Binder variants against the dehydratase CTB10

Target, CTB10 from Mycosphaerellaceae: MGSIGEPNRLLCWSIYVTKKPDQSEEDHHNHVSKVNAPMMIPFLKKYGIVRYTVKHNDAHSKPKQAALMAGQPEENVLAYDTVFEMIVKDIESIQTMQKDEEFLRTTIPDHFNFADMTRSKGSLTWIEEFTF

Starting minibinder, 67 residues: MTEEEIYEKMKEMYQEILDRLEEEKEKRPELVKELEEKFKKMKELIDEKDFIAFYRTMQSVVAELND

Modelled complex:
Amino acid sequence: MGSIGEPNRLLCWSIYVTKKPDQSEEDHHNHVSKVNAPMMIPFLKKYGIVRYTVKHNDAHSKPKQAALMAGQPEENVLAYDTVFEMIVKDIESIQTMQKDEEFLRTTIPDHFNFADMTRSKGSLTWIEEFTF
Amino acid sequence: MTEEEIYEKMKEMYQEILDRLEEEKEKRPELVKELEEKFKKMKELIDEKDFIAFYRTMQSVVAELND
Repeated sequence: MGSIGEPNRLLCWSIYVTKKPDQSEEDHHNHVSKVNAPMMIPFLKKYGIVRYTVKHNDAHSKPKQAALMAGQPEENVLAYDTVFEMIVKDIESIQTMQKDEEFLRTTIPDHFNFADMTRSKGSLTWIEEFTF
Repeated sequence: MTEEEIYEKMKEMYQEILDRLEEEKEKRPELVKELEEKFKKMKELIDEKDFIAFYRTMQSVVAELND
């Protein structure tokens, strides 16, 4: 895994999304799964994205998160509804996709059907995996 | 999405940013004043139907509002 002569590191670009205030949790997550994520597939393939995951935070997970951190202040828990994660070899894959006019005209506008775009947050990390 | 649907989404987003600027006006009037030119540019880009430029300008405004 990686270039000749150098260690290969994979990067993870994570986008933390809050649902629209007037949209139910179910509608938000269904739109992500059934509409938005499938739109992404052709572009993920075109630009060589290594892995794409969508993490859903809803009534199945939120009470369990609260139980794990019982007794801690609410601000210690990240406020989001969905995380989109792209694993890439380098950020150029993402940067090039972000300049694709078809992507920008079709996929990006769909975000306004499920996300409060004023609250989205991003992070970029690299990945170290331990097996056991 | 069609061109008409994208145009309507730009108008919705413009209104959301306007509402946010009105909320911040009393608390951070200097910030709201600094963002006026970018907000005016967003309006012009709706009229030009330039979603890409609109989206990038909007991202810049949101970043400052959330700073």

The site on the target comprised a helical stretch (K99, E101, L104, R105, I108, P109, F112 and N113), the loop from M117 to S120, the strand residue K121, and K20 from a separate loop. It offered hydrophobic surface interspersed with charged and polar groups. None of these binders was made or assayed, so all structures and outcomes are computed predictions.

Every replacement was in the binder, and each variant was compared with the parent sequence, meaning the best design up to that point. Residues numbered above 67 belong to the target, and lower numbers belong to the binder unless stated otherwise.

1. The first variant combined M to F at position 13, in helix 1, with F to I at position 51, in helix 3. The starting design could not be placed reliably on the target, so neither old residue had assignable contacts. The pair was predicted to be damaging. The placement remained uncertain, leaving no structural explanation.

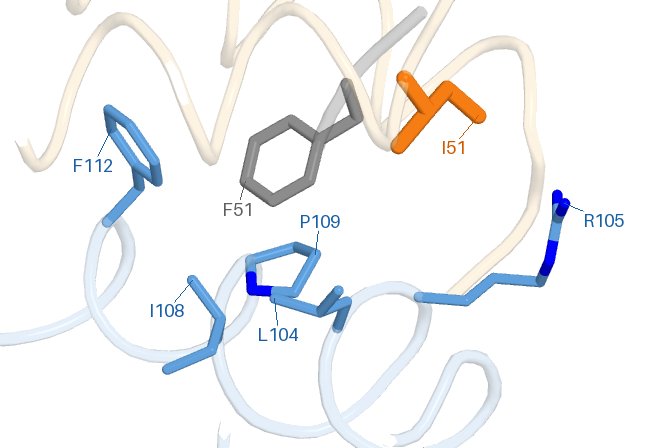
F to I at position 51, with the old side chain in gray, the new one in orange, and target L104, R105, I108, P109 and F112 in blue. In every panel, a dashed line is a polar contact in that particular model; the text follows the consensus of the predictions, so the two can differ.

2. V to L at position 62 lengthened a helix 3 side chain whose partners were likewise unknown. This was predicted to be tolerated, with little change, and the parent sequence stayed as it was. Leucine alone did not settle the binder into a definite position.

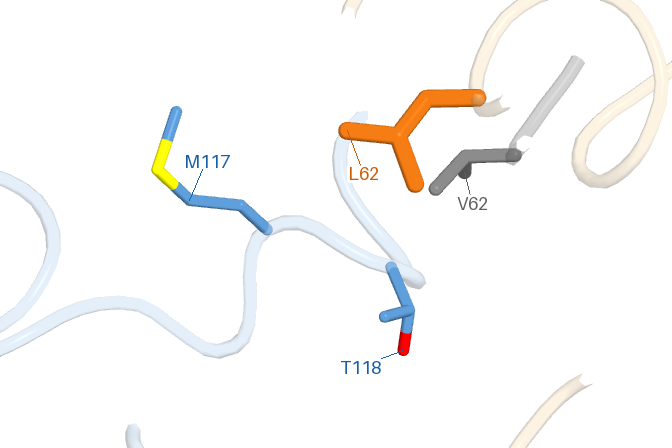
V to L at position 62, with target M117 and T118.

3. I to E at position 6, in helix 1, was paired with the same V to L at position 62, again with no defined contacts beforehand. The combination was predicted to be strongly advantageous, and both replacements were carried forward. The binder now had a clear placement: E6 formed a salt bridge with target R105, and L62 lay against F112, M117 and T118. Since L62 alone had made little difference, the glutamate probably tipped the balance by pairing with a charge that isoleucine could not. It may still have needed the leucine's help.

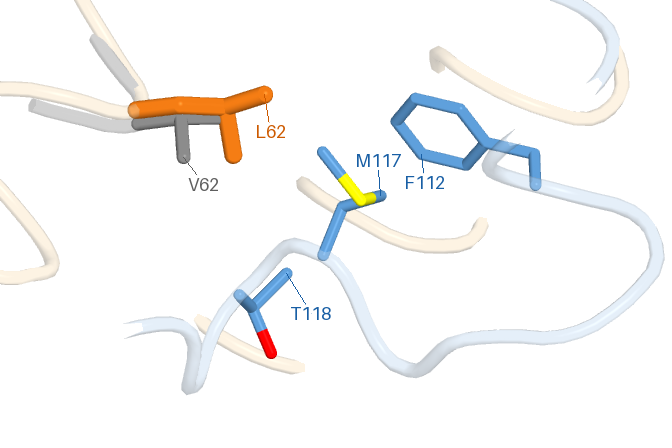
V to L at position 62, with the old binder superimposed on the new pose beside target F112, M117 and T118.

4. K to W at position 9 replaced a helix 1 lysine that rested on target P109 and hydrogen-bonded to N113. The predicted effect was severely damaging. Tryptophan touched P109, F112 and M117 and bonded to the P109 backbone, but the N113 bond was gone. Elsewhere, M13 traded P109 for M117, Y55 left R105 and P109, and E16 approached the like-charged D116. The large ring apparently gained its contacts at the expense of the surrounding fit.

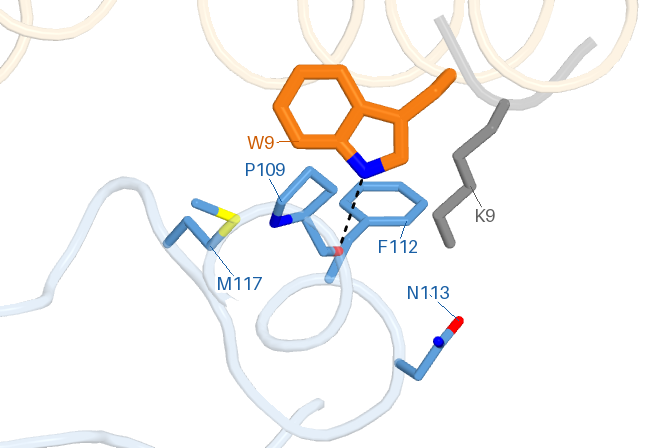
K to W at position 9, with target P109, F112, N113 and M117.

5. K to V at position 9 put a small, branched side chain where lysine had reached P109 and N113. Valine was predicted to be severely damaging, and the binder no longer had a dependable placement. No contacts could be read, though valine's short reach, lack of a polar tip and modest helix propensity are plausible causes.

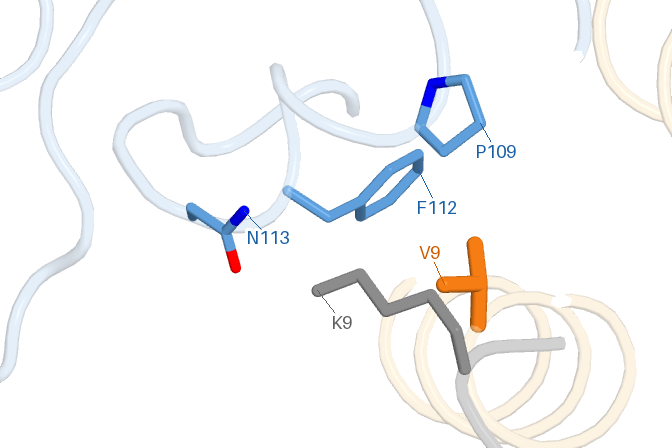
K to V at position 9, with target P109, F112 and N113.

6. K to N at position 9 exchanged the same lysine, with its P109 and N113 contacts, for a short amide. This was predicted to be damaging. N9 made no lasting contact with the target, and M1 came away from P109. Polarity seemed insufficient without the length to cross the gap.

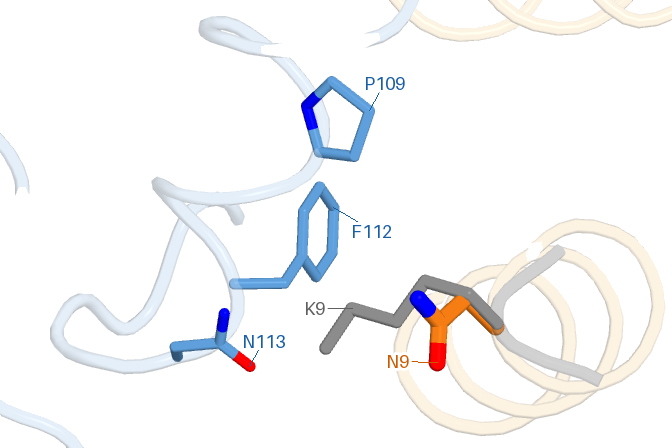
K to N at position 9, with target P109, F112 and N113.

7. R to N at position 20 altered a helix 1 arginine that hydrogen-bonded to the side chain and backbone of target T118 and lay against both T118 and the like-charged R119. The replacement was predicted to be damaging. Asparagine still touched and bonded to T118, but lost the backbone bond and the R119 contact. The E23 salt bridge to R119 and the L62 contact with T118 also disappeared, suggesting a looser hold on this loop.

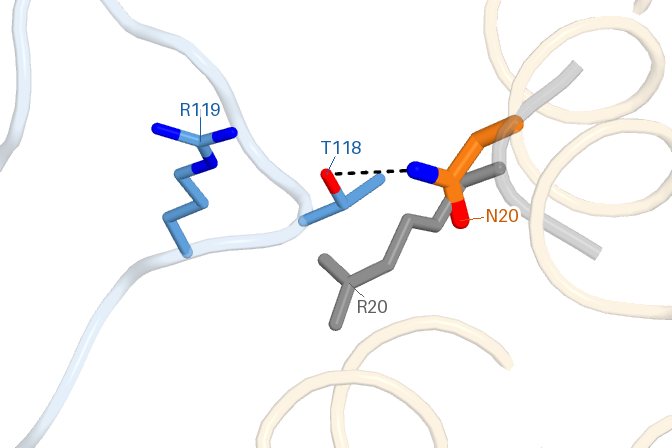
R to N at position 20, with target T118 and R119.

8. R to K at position 20 came with Y to I at position 55. The arginine had engaged T118 and R119, while the helix 3 tyrosine had covered L104, R105 and P109. Together they were predicted to be advantageous, and both entered the parent sequence. Binder K20 kept contact with T118, I55 sat against L104 and I108, and F51 gained P109. A compact aliphatic group may have suited that hydrophobic patch better than tyrosine, but neither replacement was tried alone.

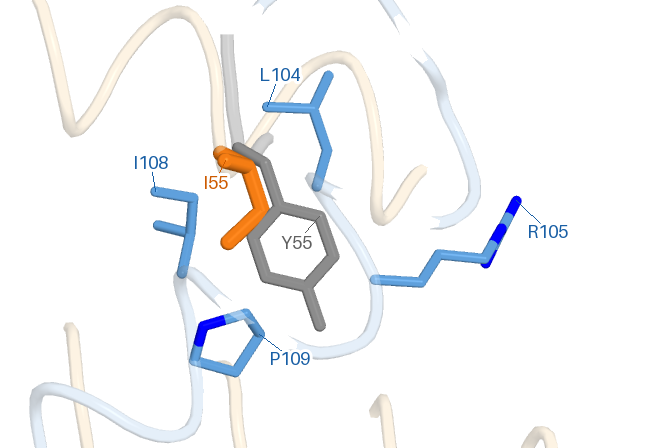
Y to I at position 55, with target L104, R105, I108 and P109.

9. D to E at position 67 extended the binder's terminal residue, which only grazed target K121. It was predicted to be tolerated, with no clear gain, and was not kept. Glutamate made the same marginal contact, consistent with a position at the fringe of the interface.

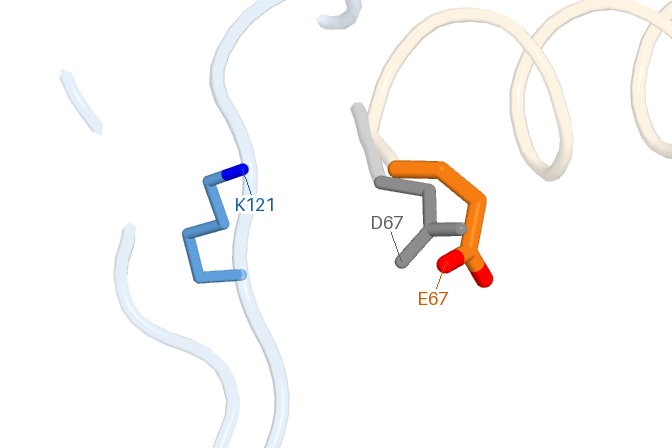
D to E at position 67, with target K121.

10. K to F at position 9 was combined with R to M at position 56, in helix 3. The lysine had contacted P109 and N113, and the arginine had leaned on L104. This variant was predicted to be damaging. M56 retained L104, while F9 met P109 and F112 without bonding to N113. As with tryptophan, M13 left P109 and E16 approached D116. That resemblance pointed toward position 9, although M56 may have contributed.

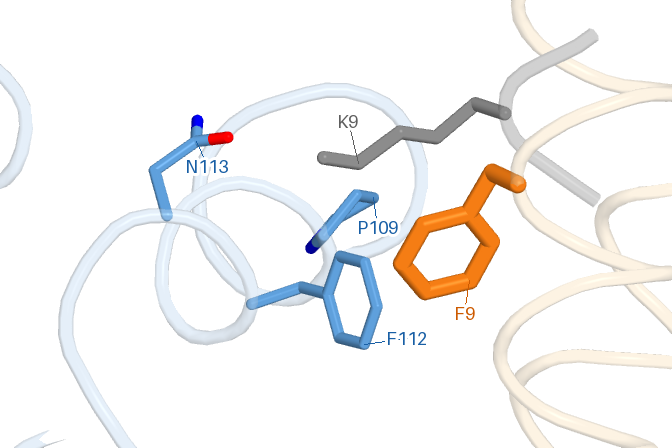
K to F at position 9, with target P109, F112 and N113.

11. I to Q at position 52 accompanied D to G at position 67. The helix 3 isoleucine had nestled among E101, L104 and R105, whereas the aspartate had brushed K121. The pair was predicted to be severely damaging. Q52 stayed against E101 and R105 and bonded to the E101 backbone, but lost L104, and G67 had no persistent partner. Lost hydrophobic packing at position 52 seemed the likelier cause, though glycine could also have loosened the binder's end.

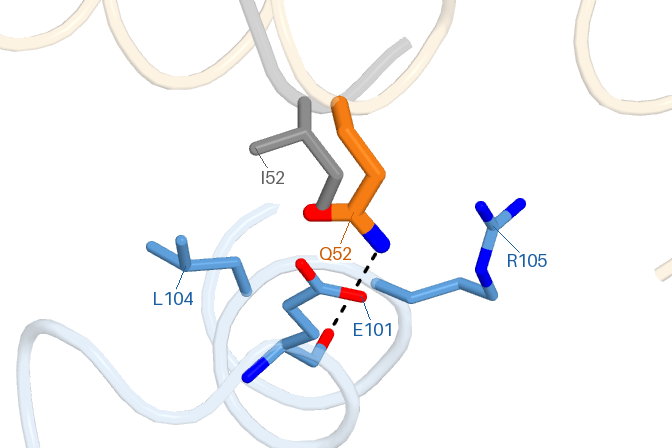
I to Q at position 52, with target E101, L104 and R105.

12. Q to M at position 59 changed a helix 3 glutamine that only skimmed L104 and I108. Methionine was predicted to be advantageous and was carried forward. It settled against I108, probably because a flexible, nonpolar side chain matched that surface better than an amide did.

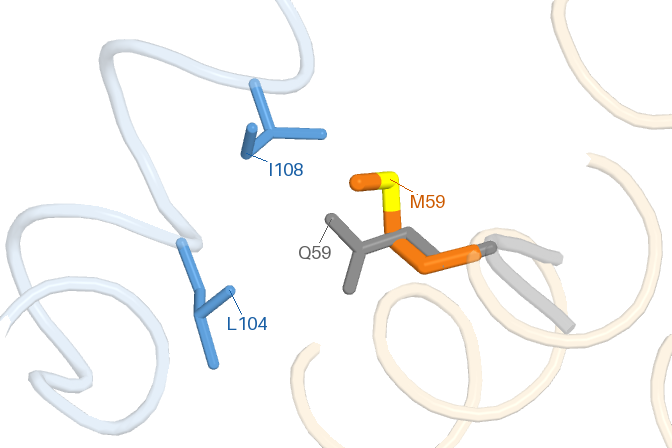
Q to M at position 59, with target L104 and I108.

13. F to E at position 51 was paired with R to Y at position 56. In the parent sequence, F51 lay across R105 and P109, while R56 touched L104 and bonded to the K99 backbone. The result was predicted to be damaging. E51 formed a salt bridge with R105 but left P109, and Y56 kept L104 without the K99 bond. M59 also lost I108, and N66 lost its bond to K121. The new charge pair apparently could not offset these losses.

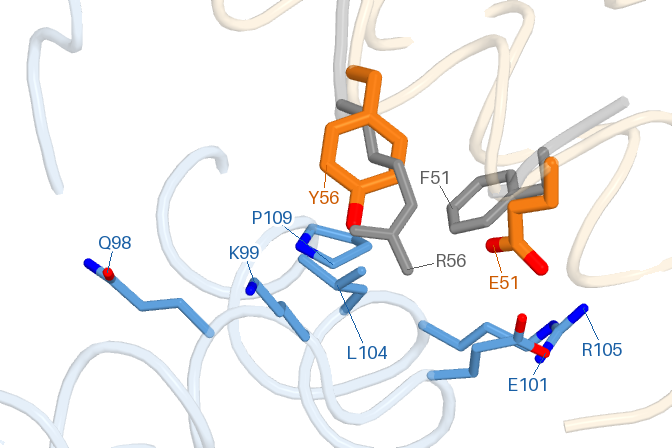
R to Y at position 56 and F to E at position 51, with target K99, E101, L104, R105 and P109.

14. K to L at position 9 came with F to E at position 51, replacing the lysine at P109 and N113 and the ring over R105 and P109. This combination was predicted to be severely damaging. L9 kept only P109. E51 again paired with R105, but this time the E6 salt bridge to that arginine vanished. The glutamates may have competed for R105, compounding the loss of the N113 bond.

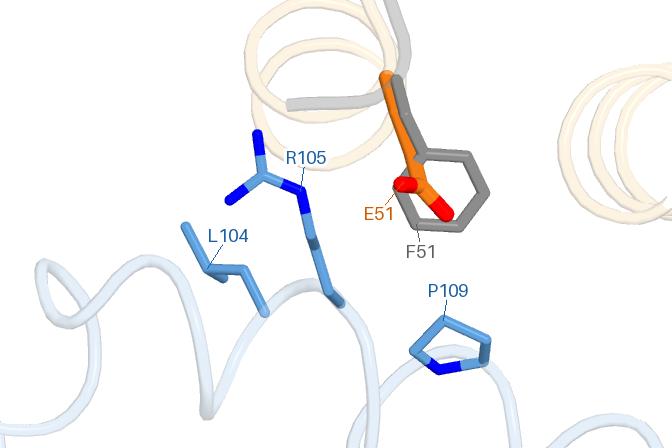
F to E at position 51, with target L104, R105 and P109.

15. F to W at position 51 and I to M at position 52 changed neighbors that together covered E101, L104, R105 and P109. They were predicted to be damaging. Each new residue kept its predecessor's partners, but I55 lost I108 and R56 lost both K99 and L104. The bulkier ring or the longer chain may have disturbed the seating of the next turn of helix 3.

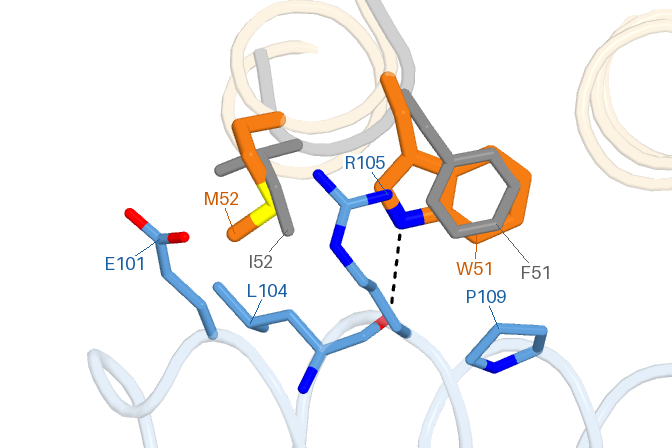
I to M at position 52 and F to W at position 51, with target E101, L104, R105 and P109.

16. E to D at position 16, in helix 1, was joined by F to I at position 51. E16 had formed a salt bridge with target K20 and touched F112, and F51 had spanned R105 and P109. The predicted effect was damaging. D16 preserved both interactions, whereas I51 lost P109 and M59 lost I108. The contacts implicated the missing ring more than the shorter acid, without separating their effects.

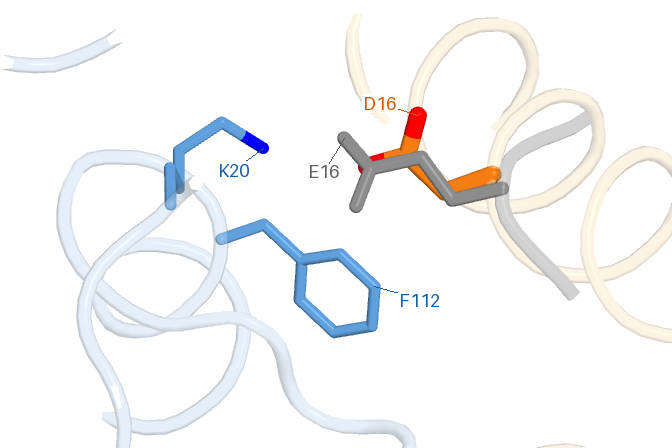
E to D at position 16, with target K20 and F112.

17. E to V at position 16 was combined with N to T at position 66, at the end of helix 3. E16 had engaged target K20 and F112. N66 had rested on T118, bonded to the backbones of M117 and S120, and used its own backbone to bond to K121. The pair was predicted to be tolerated, about level with the parent sequence, and was not adopted. V16 kept only F112, and T66 only T118. The contacts did not explain why losing those polar interactions cost so little.

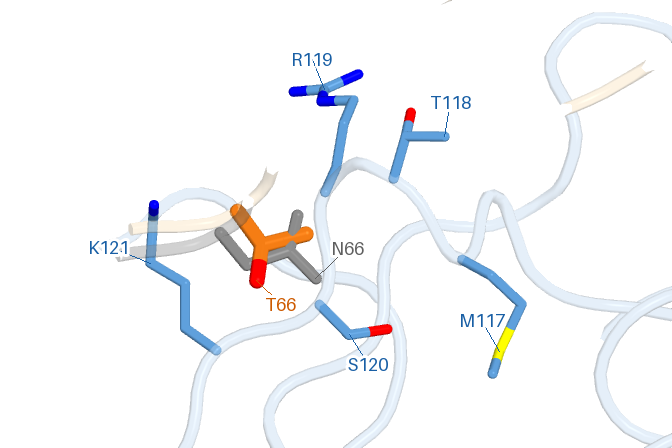
N to T at position 66, with target M117, T118, R119, S120 and K121.

18. E to F at position 6 and N to L at position 66 replaced the acid paired with R105 and the asparagine bonded to M117, S120 and K121. This variant was predicted to be severely damaging. F6 lay against R105 and L66 against T118, R119 and S120, with the salt bridge and hydrogen bonds gone. Because variant 17 had shed the N66 bonds at little cost, the lost salt bridge was the stronger suspect, although leucine might also have fitted poorly.

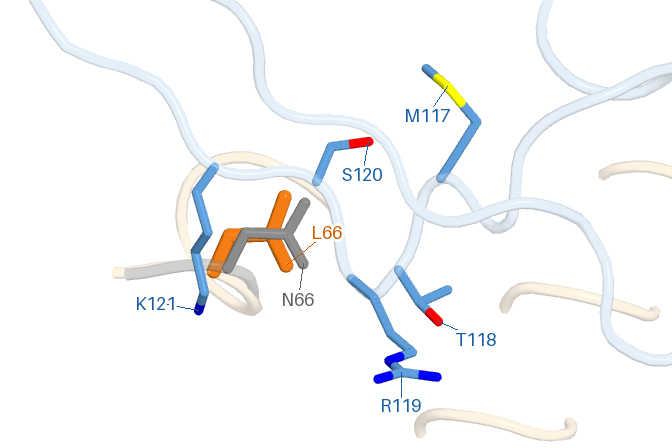
N to L at position 66, with target M117, T118, R119, S120 and K121.

19. D to Q at position 67 removed the side-chain charge from the residue in glancing contact with K121. It was predicted to be tolerated, with essentially no change, so the parent sequence stood. Glutamine touched K121 just as lightly, suggesting that this charge mattered little.

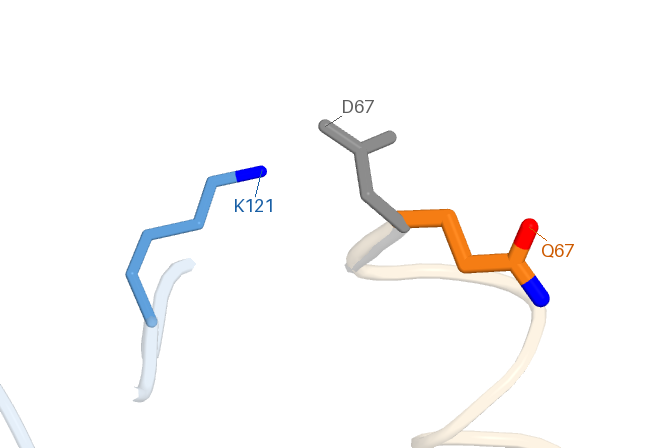
D to Q at position 67, with target K121.

The best design overall was variant 12: MTEEEEYEKMKEMYQEILDKLEEEKEKRPELVKELEEKFKKMKELIDEKDFIAFIRTMMSVLAELND

It carried I to E at position 6, R to K at position 20, Y to I at position 55, Q to M at position 59 and V to L at position 62. Together these were predicted to be strongly advantageous over the start, giving a confidently modelled interface along helices 1 and 3.

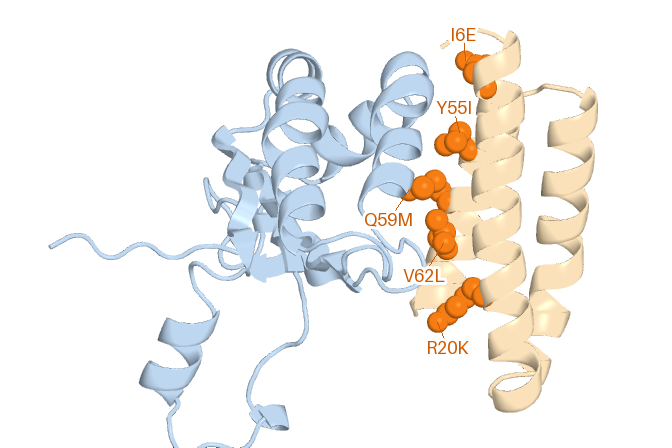
The final complex, with the target in pale blue, the binder in pale orange, and side chains that differ from the start as orange spheres.

On helix 1, the predictions favored glutamate at position 6 to pair with target R105, and lysine at position 9, long enough to lie over P109 and bond to N113. Position 20 did well with lysine beside T118, although that was only seen together with I55.

On helix 3, they favored well-fitted hydrophobic side chains: F51 over R105 and P109, I52 and I55 around L104, M59 against I108, and L62 against M117 and T118. M13 and M58 added packing at F112. Positions 16 and 66 jointly accepted valine and threonine, and position 67 accepted glutamate or glutamine.

The predictions argued against shortening K9 or making it hydrophobic, and against asparagine at position 20. Variants that replaced E6, F51 or I52 also fared worse, though always with another replacement present. An added ring, hydrogen bond or salt bridge was a poor trade when it came with the loss of the N113 bond or of packing around L104, I108 and P109.